Designing a nanobody against a DUF2520 domain-containing protein

The target, a DUF2520 domain-containing protein from Bacillota: TRVGVQQRPMCIRASAASVVSSNLVLGLINTSVTYLIQCGFTEKMAIEALYPLIEFNIRNIKEKGIIESLTGPVERCDISTIKGHCEVLSDEDRALYMLLSKNVLEIAMLKNINRDYSELEKYLGES

The starting nanobody, numbered sequentially along its chain: EVQLQASGGGFVQPGGSLRLSCAASGATSDDYIMGWFRQAPGKEREFVSAIIYYGGPKHYYADSVKGRFTISRDNSKNTVYLQMNSLRAEDTATYYCAWGSIKDSGGLFRYWGQGTQVTVSS

Backbone model:
Amino acid sequence: TRVGVQQRPMCIRASAASVVSSNLVLGLINTSVTYLIQCGFTEKMAIEALYPLIEFNIRNIKEKGIIESLTGPVERCDISTIKGHCEVLSDEDRALYMLLSKNVLEIAMLKNINRDYSELEKYLGES
Amino acid sequence: EVQLQASGGGFVQPGGSLRLSCAASGATSDDYIMGWFRQAPGKEREFVSAIIYYGGPKHYYADSVKGRFTISRDNSKNTVYLQMNSLRAEDTATYYCAWGSIKDSGGLFRYWGQGTQVTVSS
């Protein structure tokens, strides 16, 4: 009973990388659009408002790399802003936000080696 | 660092007009979003109108105000205005201006003014 299921000679990590950097990014963009719609934007206006941020971020990654492209509240260690975001998010969205923020914090620590991120790291480790 | 001062609110009868102003200081980016939200008592803050500068200005309005409100900017780039015409009782709210750099990924509407009250009642 084992029909021979052959393992394909492919790098599963490479396949996962392409999905993360493309399709899962669309999932995050859709979430961002939803938040702006909840603030009163139409979908068209939300996409137009987000597009410059997305385009600039992608261009910066190509031109100066991931570490030097990072900005925002995690990079600035702006805990009050992060708490404010977490207070308005659903449980599922908050869990995703915090997990991704932990990933972003690792980048922030590489960017700003002299900045004390310990309070933020503790906050992001809570549930 | 960026400070916003909103002004121009007041009492007006239905059908009347008001012009709100929002003066920004400390804002140095040429690529930004700046606009207006409003909050009535007991309600969440909601989007009213915004200008986005990225290659040129684009103007946006919530459906509830489109055709009645016009957002514009001083040539100095430090002040935006909200011309509110044909005002209705449901426009009664505290109006807040907000600013954010398009280049800061966490910064869409990062800075907020203290608000100015608009009351529309006969």
């Amino acid at each position: 009973t084992r029909v021979g299921v052959q393992q394909r000679p492919m790098c599963i990590r490479a396949s996962a990388a392409s999905v993360v950097s493309s399709n899962l990014v669309l999932g995050l963009i859709n979430t961002s659009v939803t938040y702006l719609i909840q603030c009163g934007f139409t979908e068209k206006m939300a996409i137009e408002a987000l597009y410059p941020l997305i385009e600039f971020n992608i261009r910066n990654i190509k031109e100066k790399g991931i570490i030097e492209s990072l900005t925002g509240p995690v990079e600035r260690c702006d805990i009050s802003t992060i708490k404010g975001h977490c207070e308005v998010l659903s449980d599922e969205d908050r869990a995703l936000y915090m997990l991704l923020s932990k990933n972003v914090l690792e980048i922030a620590m590489l960017k700003n080696i002299n900045r004390d991120y310990s309070e933020l790291e503790k906050y992001l480790g809570e549930s | 660092e960026v400070q916003l001062q909103a002004s121009g609110g007041g009492f007006v009868q239905p059908g009347g007009s008001l012009r709100l102003s929002c003066a920004a200081s400390g804002a140095t980016s040429d690529d930004y979003i700046m606009g207006w939200f409003r909050q009535a008592p007991g309600k969440e803050r909601e989007f009213v109108s915004a200008i986005i500068y990225y290659g040129g200005p684009k103007h946006y309005y919530a459906d509830s105000v489109k055709g009645r409100f016009t957002i514009s900017r001083d040539n100095s780039k430090n002040t935006v205005y909200l011309q509110m015409n044909s005002l209705r009782a449901e426009d009664t709210a505290t109006y807040y201006c907000a600013w954010g750099s398009i280049k800061d990924s966490g910064g869409l509407f990062r800075y907020w003014g203290q608000g100015t009250q608009v009351t529309v009642s006969s």

No experiment stands behind these structures or binding outcomes; all are computed predictions.

The first step was p.Tyr54Met/p.Ser105Lys, and the model reported greatly impaired binding. The binder's Tyr54, in CDR2, had rested against target Pro52 and hydrogen-bonded to Glu55, while its Ser105, in CDR3, had hydrogen-bonded to target Thr71. The mutant could not be placed reliably. Both side chains had lost a hydroxyl, but their effects could not be separated. The starting sequence remained the working design.

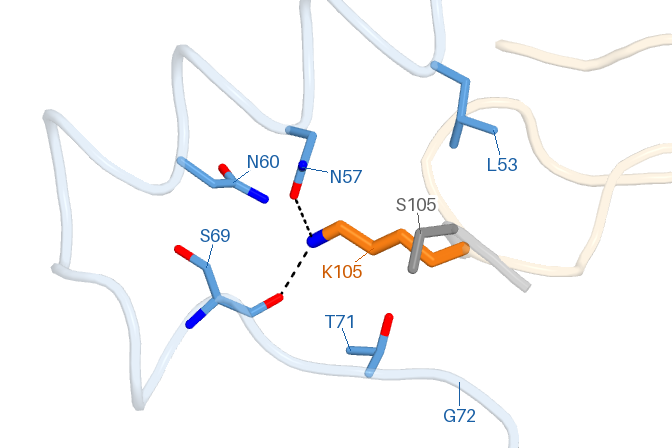
The p.Ser105Lys site near target Leu53, Thr71 and Gly72, with the old side chain gray, the new one orange and target residues blue. The close-ups each come from a single predicted structure, whose polar contacts are dashed; the description keeps to bonds found in a majority of the models.

Next came p.Leu108Asp, predicted to make a far looser binder than the working design. This CDR3 leucine had lain against target Leu36, and with aspartate there the model found no convincing complex. A carboxylate is costly to bury against a hydrocarbon side chain, which probably explained the loss. Leucine stayed.

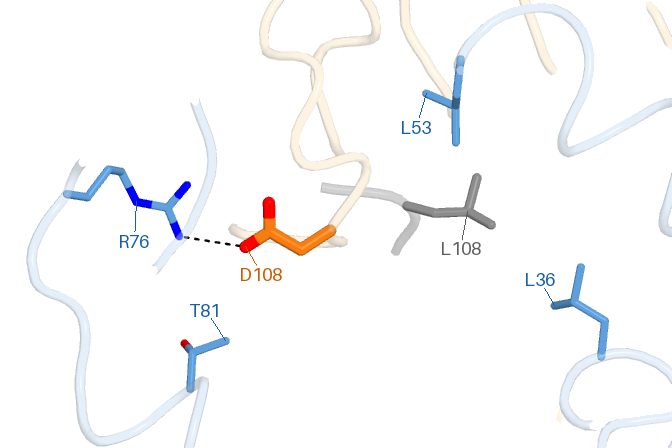
The p.Leu108Asp site with target Leu36, Leu53 and Arg76.

With p.Gly56Glu, predicted binding held about level. Neither glycine nor glutamate at this CDR2 position made a lasting contact with the target, so the added charge apparently had nothing to act on. The mutation was not adopted.

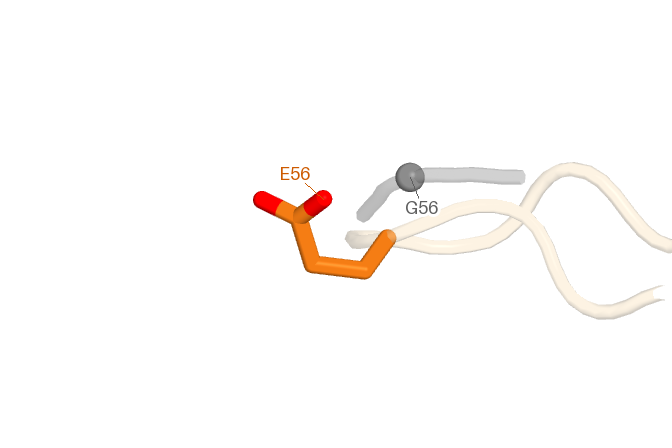
The p.Gly56Glu site, with no target residue near enough to draw.

Incorporating p.Asp31Tyr/p.Ser105Asp boosted the computed affinity. In CDR1, Asp31 had made no stable contact, whereas Tyr31 reached target Phe56. The binder's Asp105 kept the backbone hydrogen bond to target Thr71 and traded serine's other bond for one to the Gly72 backbone, plus a salt bridge with Arg76. Elsewhere, binder Tyr54 met target Phe56 and binder Leu108 met target Ala49. Aromatic packing and charge pairing were both plausible contributors, and the pair entered the working design.

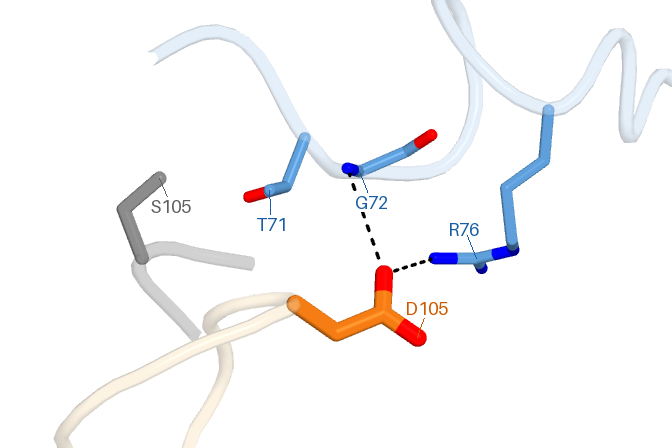
The p.Ser105Asp site with target Thr71, Gly72 and Arg76, the old binder overlaid on the new pose.

Placed in that design, p.Lys103Tyr/p.Gly106Leu appeared highly unfavorable to predicted binding. Within CDR3, Lys103 had leaned on target Phe56, and Gly106 had only grazed target Leu53 and Thr71. No dependable pose emerged. Leucine may have crowded a turn that needed glycine, though the tyrosine could equally have been responsible. Both were discarded.

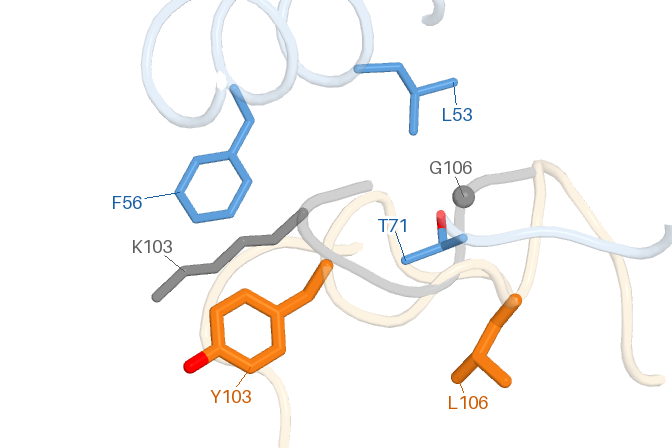
The p.Lys103Tyr/p.Gly106Leu sites with target Leu53, Phe56 and Thr71.

For p.Ser101Lys, the model indicated impaired binding. The CDR3 serine had just brushed target Leu53, and lysine found no consistent partner. Binder Asp105 also lost its backbone hydrogen bond to target Thr71, hinting at a shift in the loop, although the contacts did not establish a cause. The working design was unchanged.

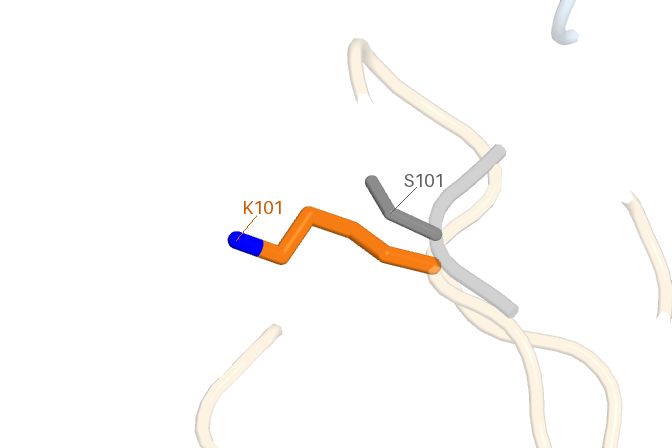
The p.Ser101Lys site, with no target residue within drawing range.

The next step evaluated p.Phe109His, and the result was a much looser binder by prediction. This CDR3 phenylalanine had packed against target Phe41, and the histidine version yielded no trustworthy pose. Histidine is smaller and more polar, so the contact seemed to need a hydrophobic side chain rather than just any ring. Phenylalanine was retained.

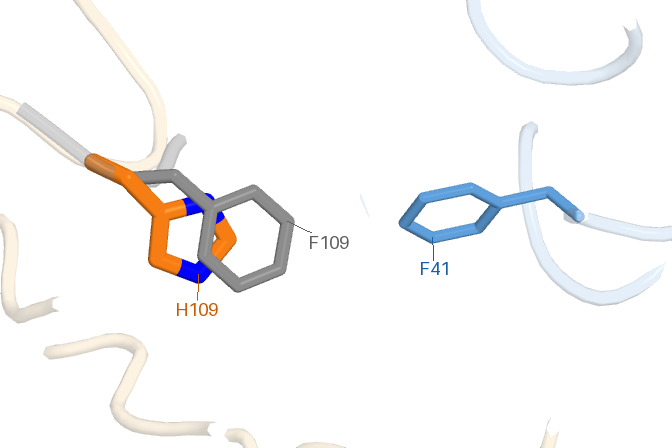
The p.Phe109His site beside target Phe41.

With p.Ser101Ile/p.Ile102Tyr, both in CDR3, predicted binding improved greatly. Ile101 only skimmed target Leu53, as serine had. Ile102 had packed on target Pro52 alone, but Tyr102 spread across Pro52, Leu53 and Phe56, a nonpolar helix face well suited to a broad ring. Binder framework residue Phe37 also reached target Phe41, while binder Asp105 gave up its backbone bond to target Thr71. The contacts pointed toward the tyrosine, though this step did not isolate it. Both mutations were carried forward.

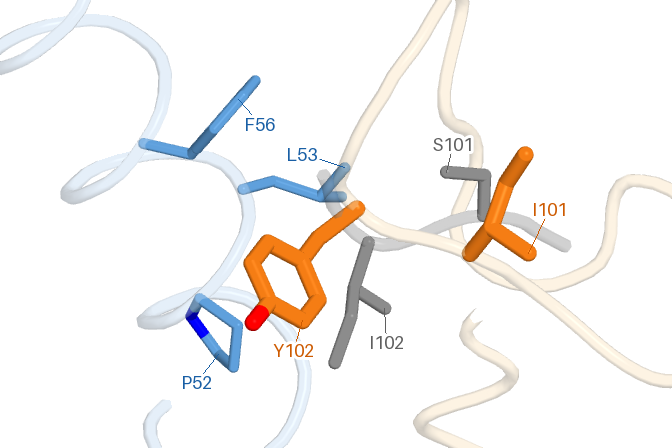
The p.Ser101Ile/p.Ile102Tyr sites with target Pro52, Leu53 and Phe56.

Introducing p.Tyr102Ile/p.Lys103Glu sharply reduced the expected affinity. The restored isoleucine touched target Pro52 and Leu53 but fell short of Phe56, while Glu103 still lay against Phe56 as lysine had. Binder Leu108 gained target Leu53, but binder Asp105 lost its packing on target Thr71 and Arg76 and its bond to Gly72. Either the missing ring or the reversed charge could have mattered, and neither mutation was kept.

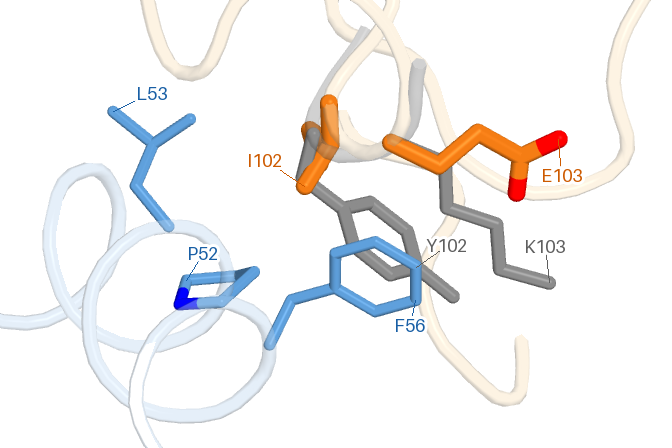
The p.Tyr102Ile/p.Lys103Glu sites with target Pro52, Leu53 and Phe56.

In the model, p.Ile52Gln/p.Gly106Tyr seemed strongly unfavorable to binding. The binder's Ile52, in CDR2, had sat against target Glu48 and Ala49, and glutamine exchanged that packing for a hydrogen bond to the Glu48 backbone. Tyr106 lost even glycine's faint contacts with target Leu53 and Thr71, and binder Asp105 stopped packing on target Arg76. The new bond apparently did not make up for these losses, and the pair was dropped.

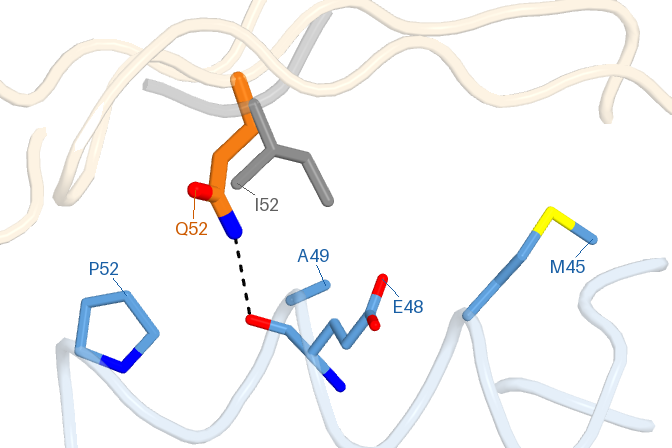
The p.Ile52Gln site with target Met45, Glu48, Ala49 and Pro52.

The computed result for p.Ile52Lys/p.Tyr54Phe was severely impaired binding. Binder Tyr54 had been resting on target Tyr51, Pro52 and Glu55 and hydrogen-bonding to the last of these, a bond phenylalanine cannot make. Lysine, meanwhile, put a charge where isoleucine had covered target Ala49. With no reliable pose, either explanation remained possible. The working design stood.

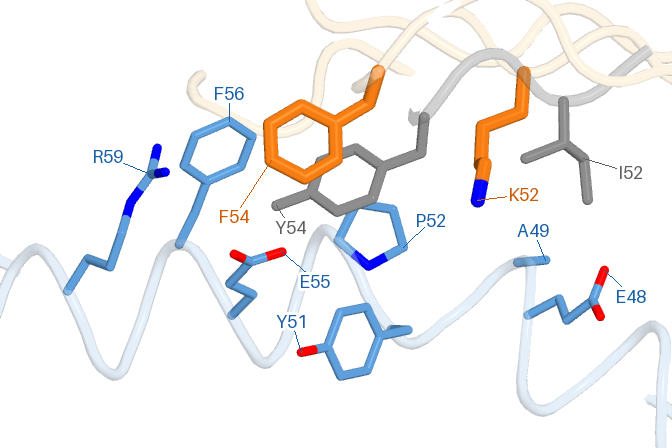
The p.Ile52Lys/p.Tyr54Phe sites with target Glu48, Ala49, Tyr51, Pro52 and Glu55.

Then came p.Gly107Asp/p.Leu108Phe, modelled as a far weaker binder than the working design. In CDR3, Gly107 had scarcely met target Leu53, whereas Asp107 formed a salt bridge with Arg76. Phe108 kept leucine's contacts with target Leu36 and Ala49 and added Phe41, Leu50 and Leu53, and binder Tyr32 reached Leu53 too. However, binder Phe37, Tyr102 and Asp105 lost their packing on target Phe41, Leu53 and Arg76, respectively. The newcomers may have displaced better-fitting neighbors, and they were not kept.

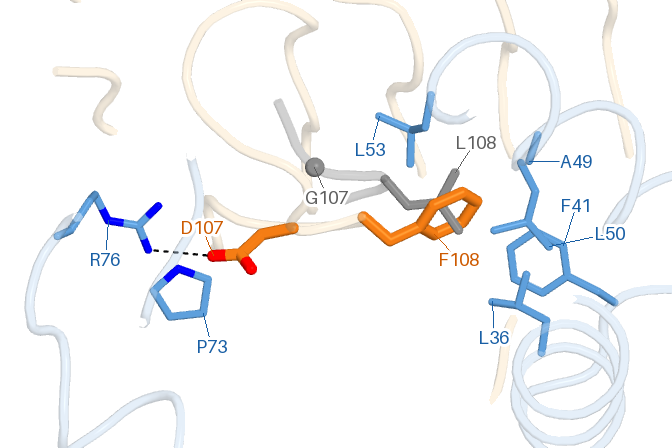
The p.Gly107Asp/p.Leu108Phe sites with target Leu36, Phe41, Ala49, Leu50, Leu53 and Arg76.

Under p.Tyr54Arg, predicted binding worsened greatly. Arginine stayed against target Tyr51 and formed a salt bridge with Glu48, but abandoned Pro52 and Glu55. Binder Tyr102 also lost target Leu53, and binder Asp105 lost its Thr71 packing and Gly72 bond. This lone mutation suggested that an ion pair was a poor substitute for a ring that both packed and hydrogen-bonded. Tyrosine stayed.

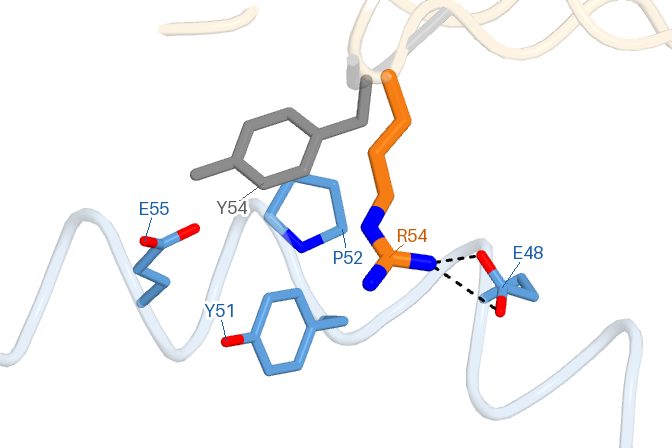
The p.Tyr54Arg site with target Glu48, Tyr51, Pro52 and Glu55.

Adding p.Ile33Met/p.Ile52Ser cut the computed affinity steeply. In CDR1, Met33 packed on target Ala49, which Ile33 had only brushed. Ser52, however, lost isoleucine's hold on target Glu48 and Ala49, and binder Phe37 parted from target Phe41. Serine was probably too small to fill the space, though methionine could not be cleared. The pair was set aside.

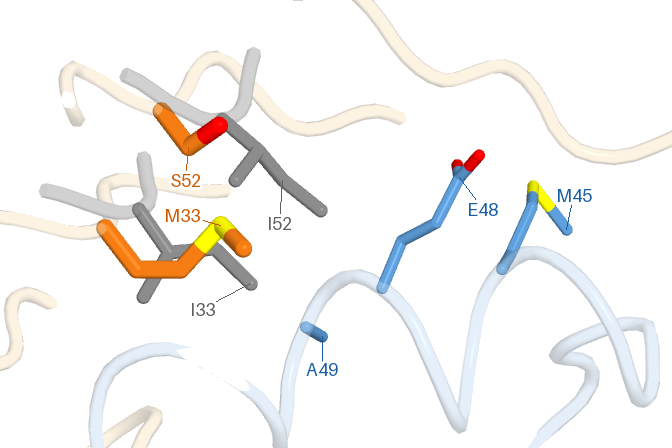
The p.Ile33Met/p.Ile52Ser sites with target Met45, Glu48 and Ala49.

The combination p.Tyr54Trp/p.Phe109Ile looked very unfavorable to binding in the prediction. Tryptophan preserved tyrosine's packing on target Tyr51, Pro52 and Glu55, along with the Glu55 hydrogen bond. Ile109 lost touch with target Phe41, and binder Asp105 no longer packed on target Arg76. Suspicion fell mainly on position 109, consistent with the histidine result, but tryptophan was never tested alone. Neither was adopted.

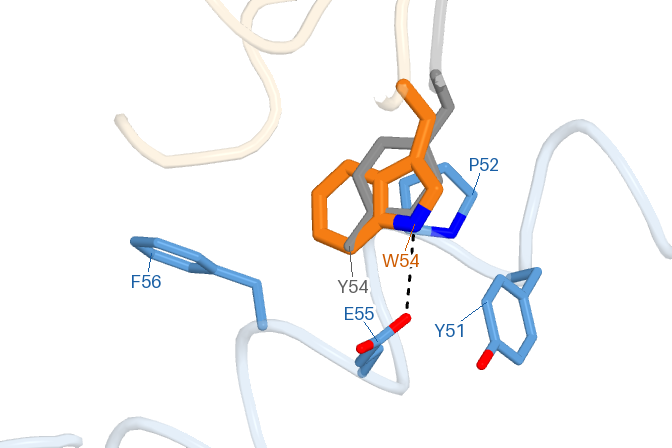
The p.Tyr54Trp site with target Tyr51, Pro52, Glu55 and Phe56.

For p.Ile33Thr/p.Arg110Glu, the model returned heavily impaired binding. The binder's Arg110, in CDR3, had sat near the like-charged target Arg76, yet glutamate made only a glancing contact there and no salt bridge. Thr33 lost isoleucine's light touch on target Ala49, and binder Asp105 lost its packing on target Arg76. These changes did not readily explain so large a drop. The working design stayed as it was.

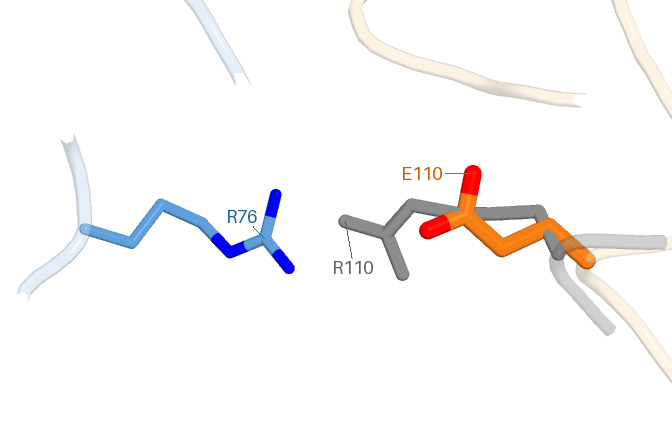
The p.Arg110Glu site beside target Arg76.

Evaluated next was p.Ile101Lys, predicted to give a tighter binder than the working design, and it was kept. Lysine only grazed target Leu53, just as isoleucine had, so the contacts did not explain the gain. Lysine here had been unfavorable when it replaced serine beside Ile102, suggesting that its effect depended on context. That earlier mutant differed from this one only at position 102, which supported crediting Tyr102 with a predicted benefit.

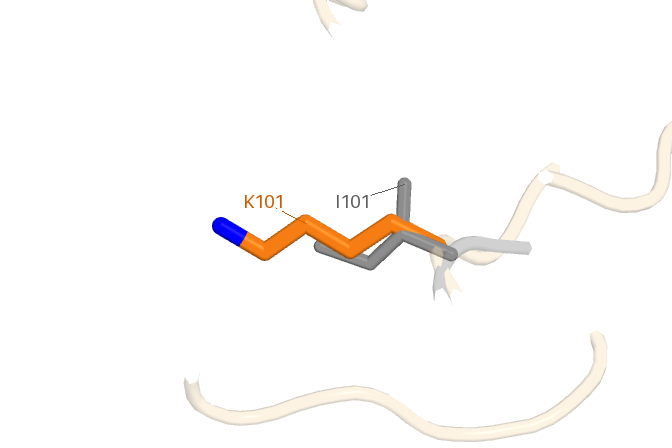
The p.Ile101Lys site, with no target residue close enough to appear.

The best design overall carried p.Asp31Tyr/p.Ser101Lys/p.Ile102Tyr/p.Ser105Asp. It had a confidently modelled interface and was predicted to bind far better than the starting nanobody.

Its sequence: EVQLQASGGGFVQPGGSLRLSCAASGATSDYYIMGWFRQAPGKEREFVSAIIYYGGPKHYYADSVKGRFTISRDNSKNTVYLQMNSLRAEDTATYYCAWGKYKDDGGLFRYWGQGTQVTVSS

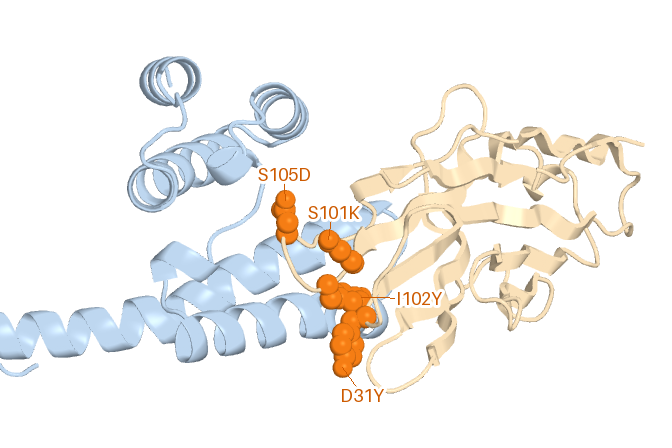
The whole final complex, with the target pale blue, the binder pale orange and the side chains that differ from the start as orange spheres.

The predictions favored aromatic coverage of the target helix running from Glu48 to Phe56. Binder Tyr102 spanned Pro52, Leu53 and Phe56 and hydrogen-bonded to the Ala49 backbone, while binder Tyr31 and Lys103 also lay against Phe56. Binder Tyr54 added packing and a hydrogen bond to Glu55, and framework Tyr60 did likewise at Glu48, so rings carrying a hydrogen-bond donor seemed to suit this surface.

On the neighboring nonpolar patch, the predictions favored the binder's original hydrophobic side chains: Ile52 over target Ala49, Leu108 among target Leu36, Ala49, Leu50 and Leu53, and Phe109 against target Phe41. Framework Phe47, never varied, packed on target Gly40, Phe41 and Met45 and made a backbone hydrogen bond with Cys39. At the polar site, they favored a short acidic side chain, binder Asp105, pairing with target Arg76 and the Gly72 backbone.

The predictions weighed against aspartate at binder position 108, histidine at 109 and arginine at 54. Less certainly, since these mutations came in pairs, they also disfavored polar residues at 52 and larger ones in place of Gly106 and Gly107. New salt bridges brought no predicted gain when established packing was lost with them.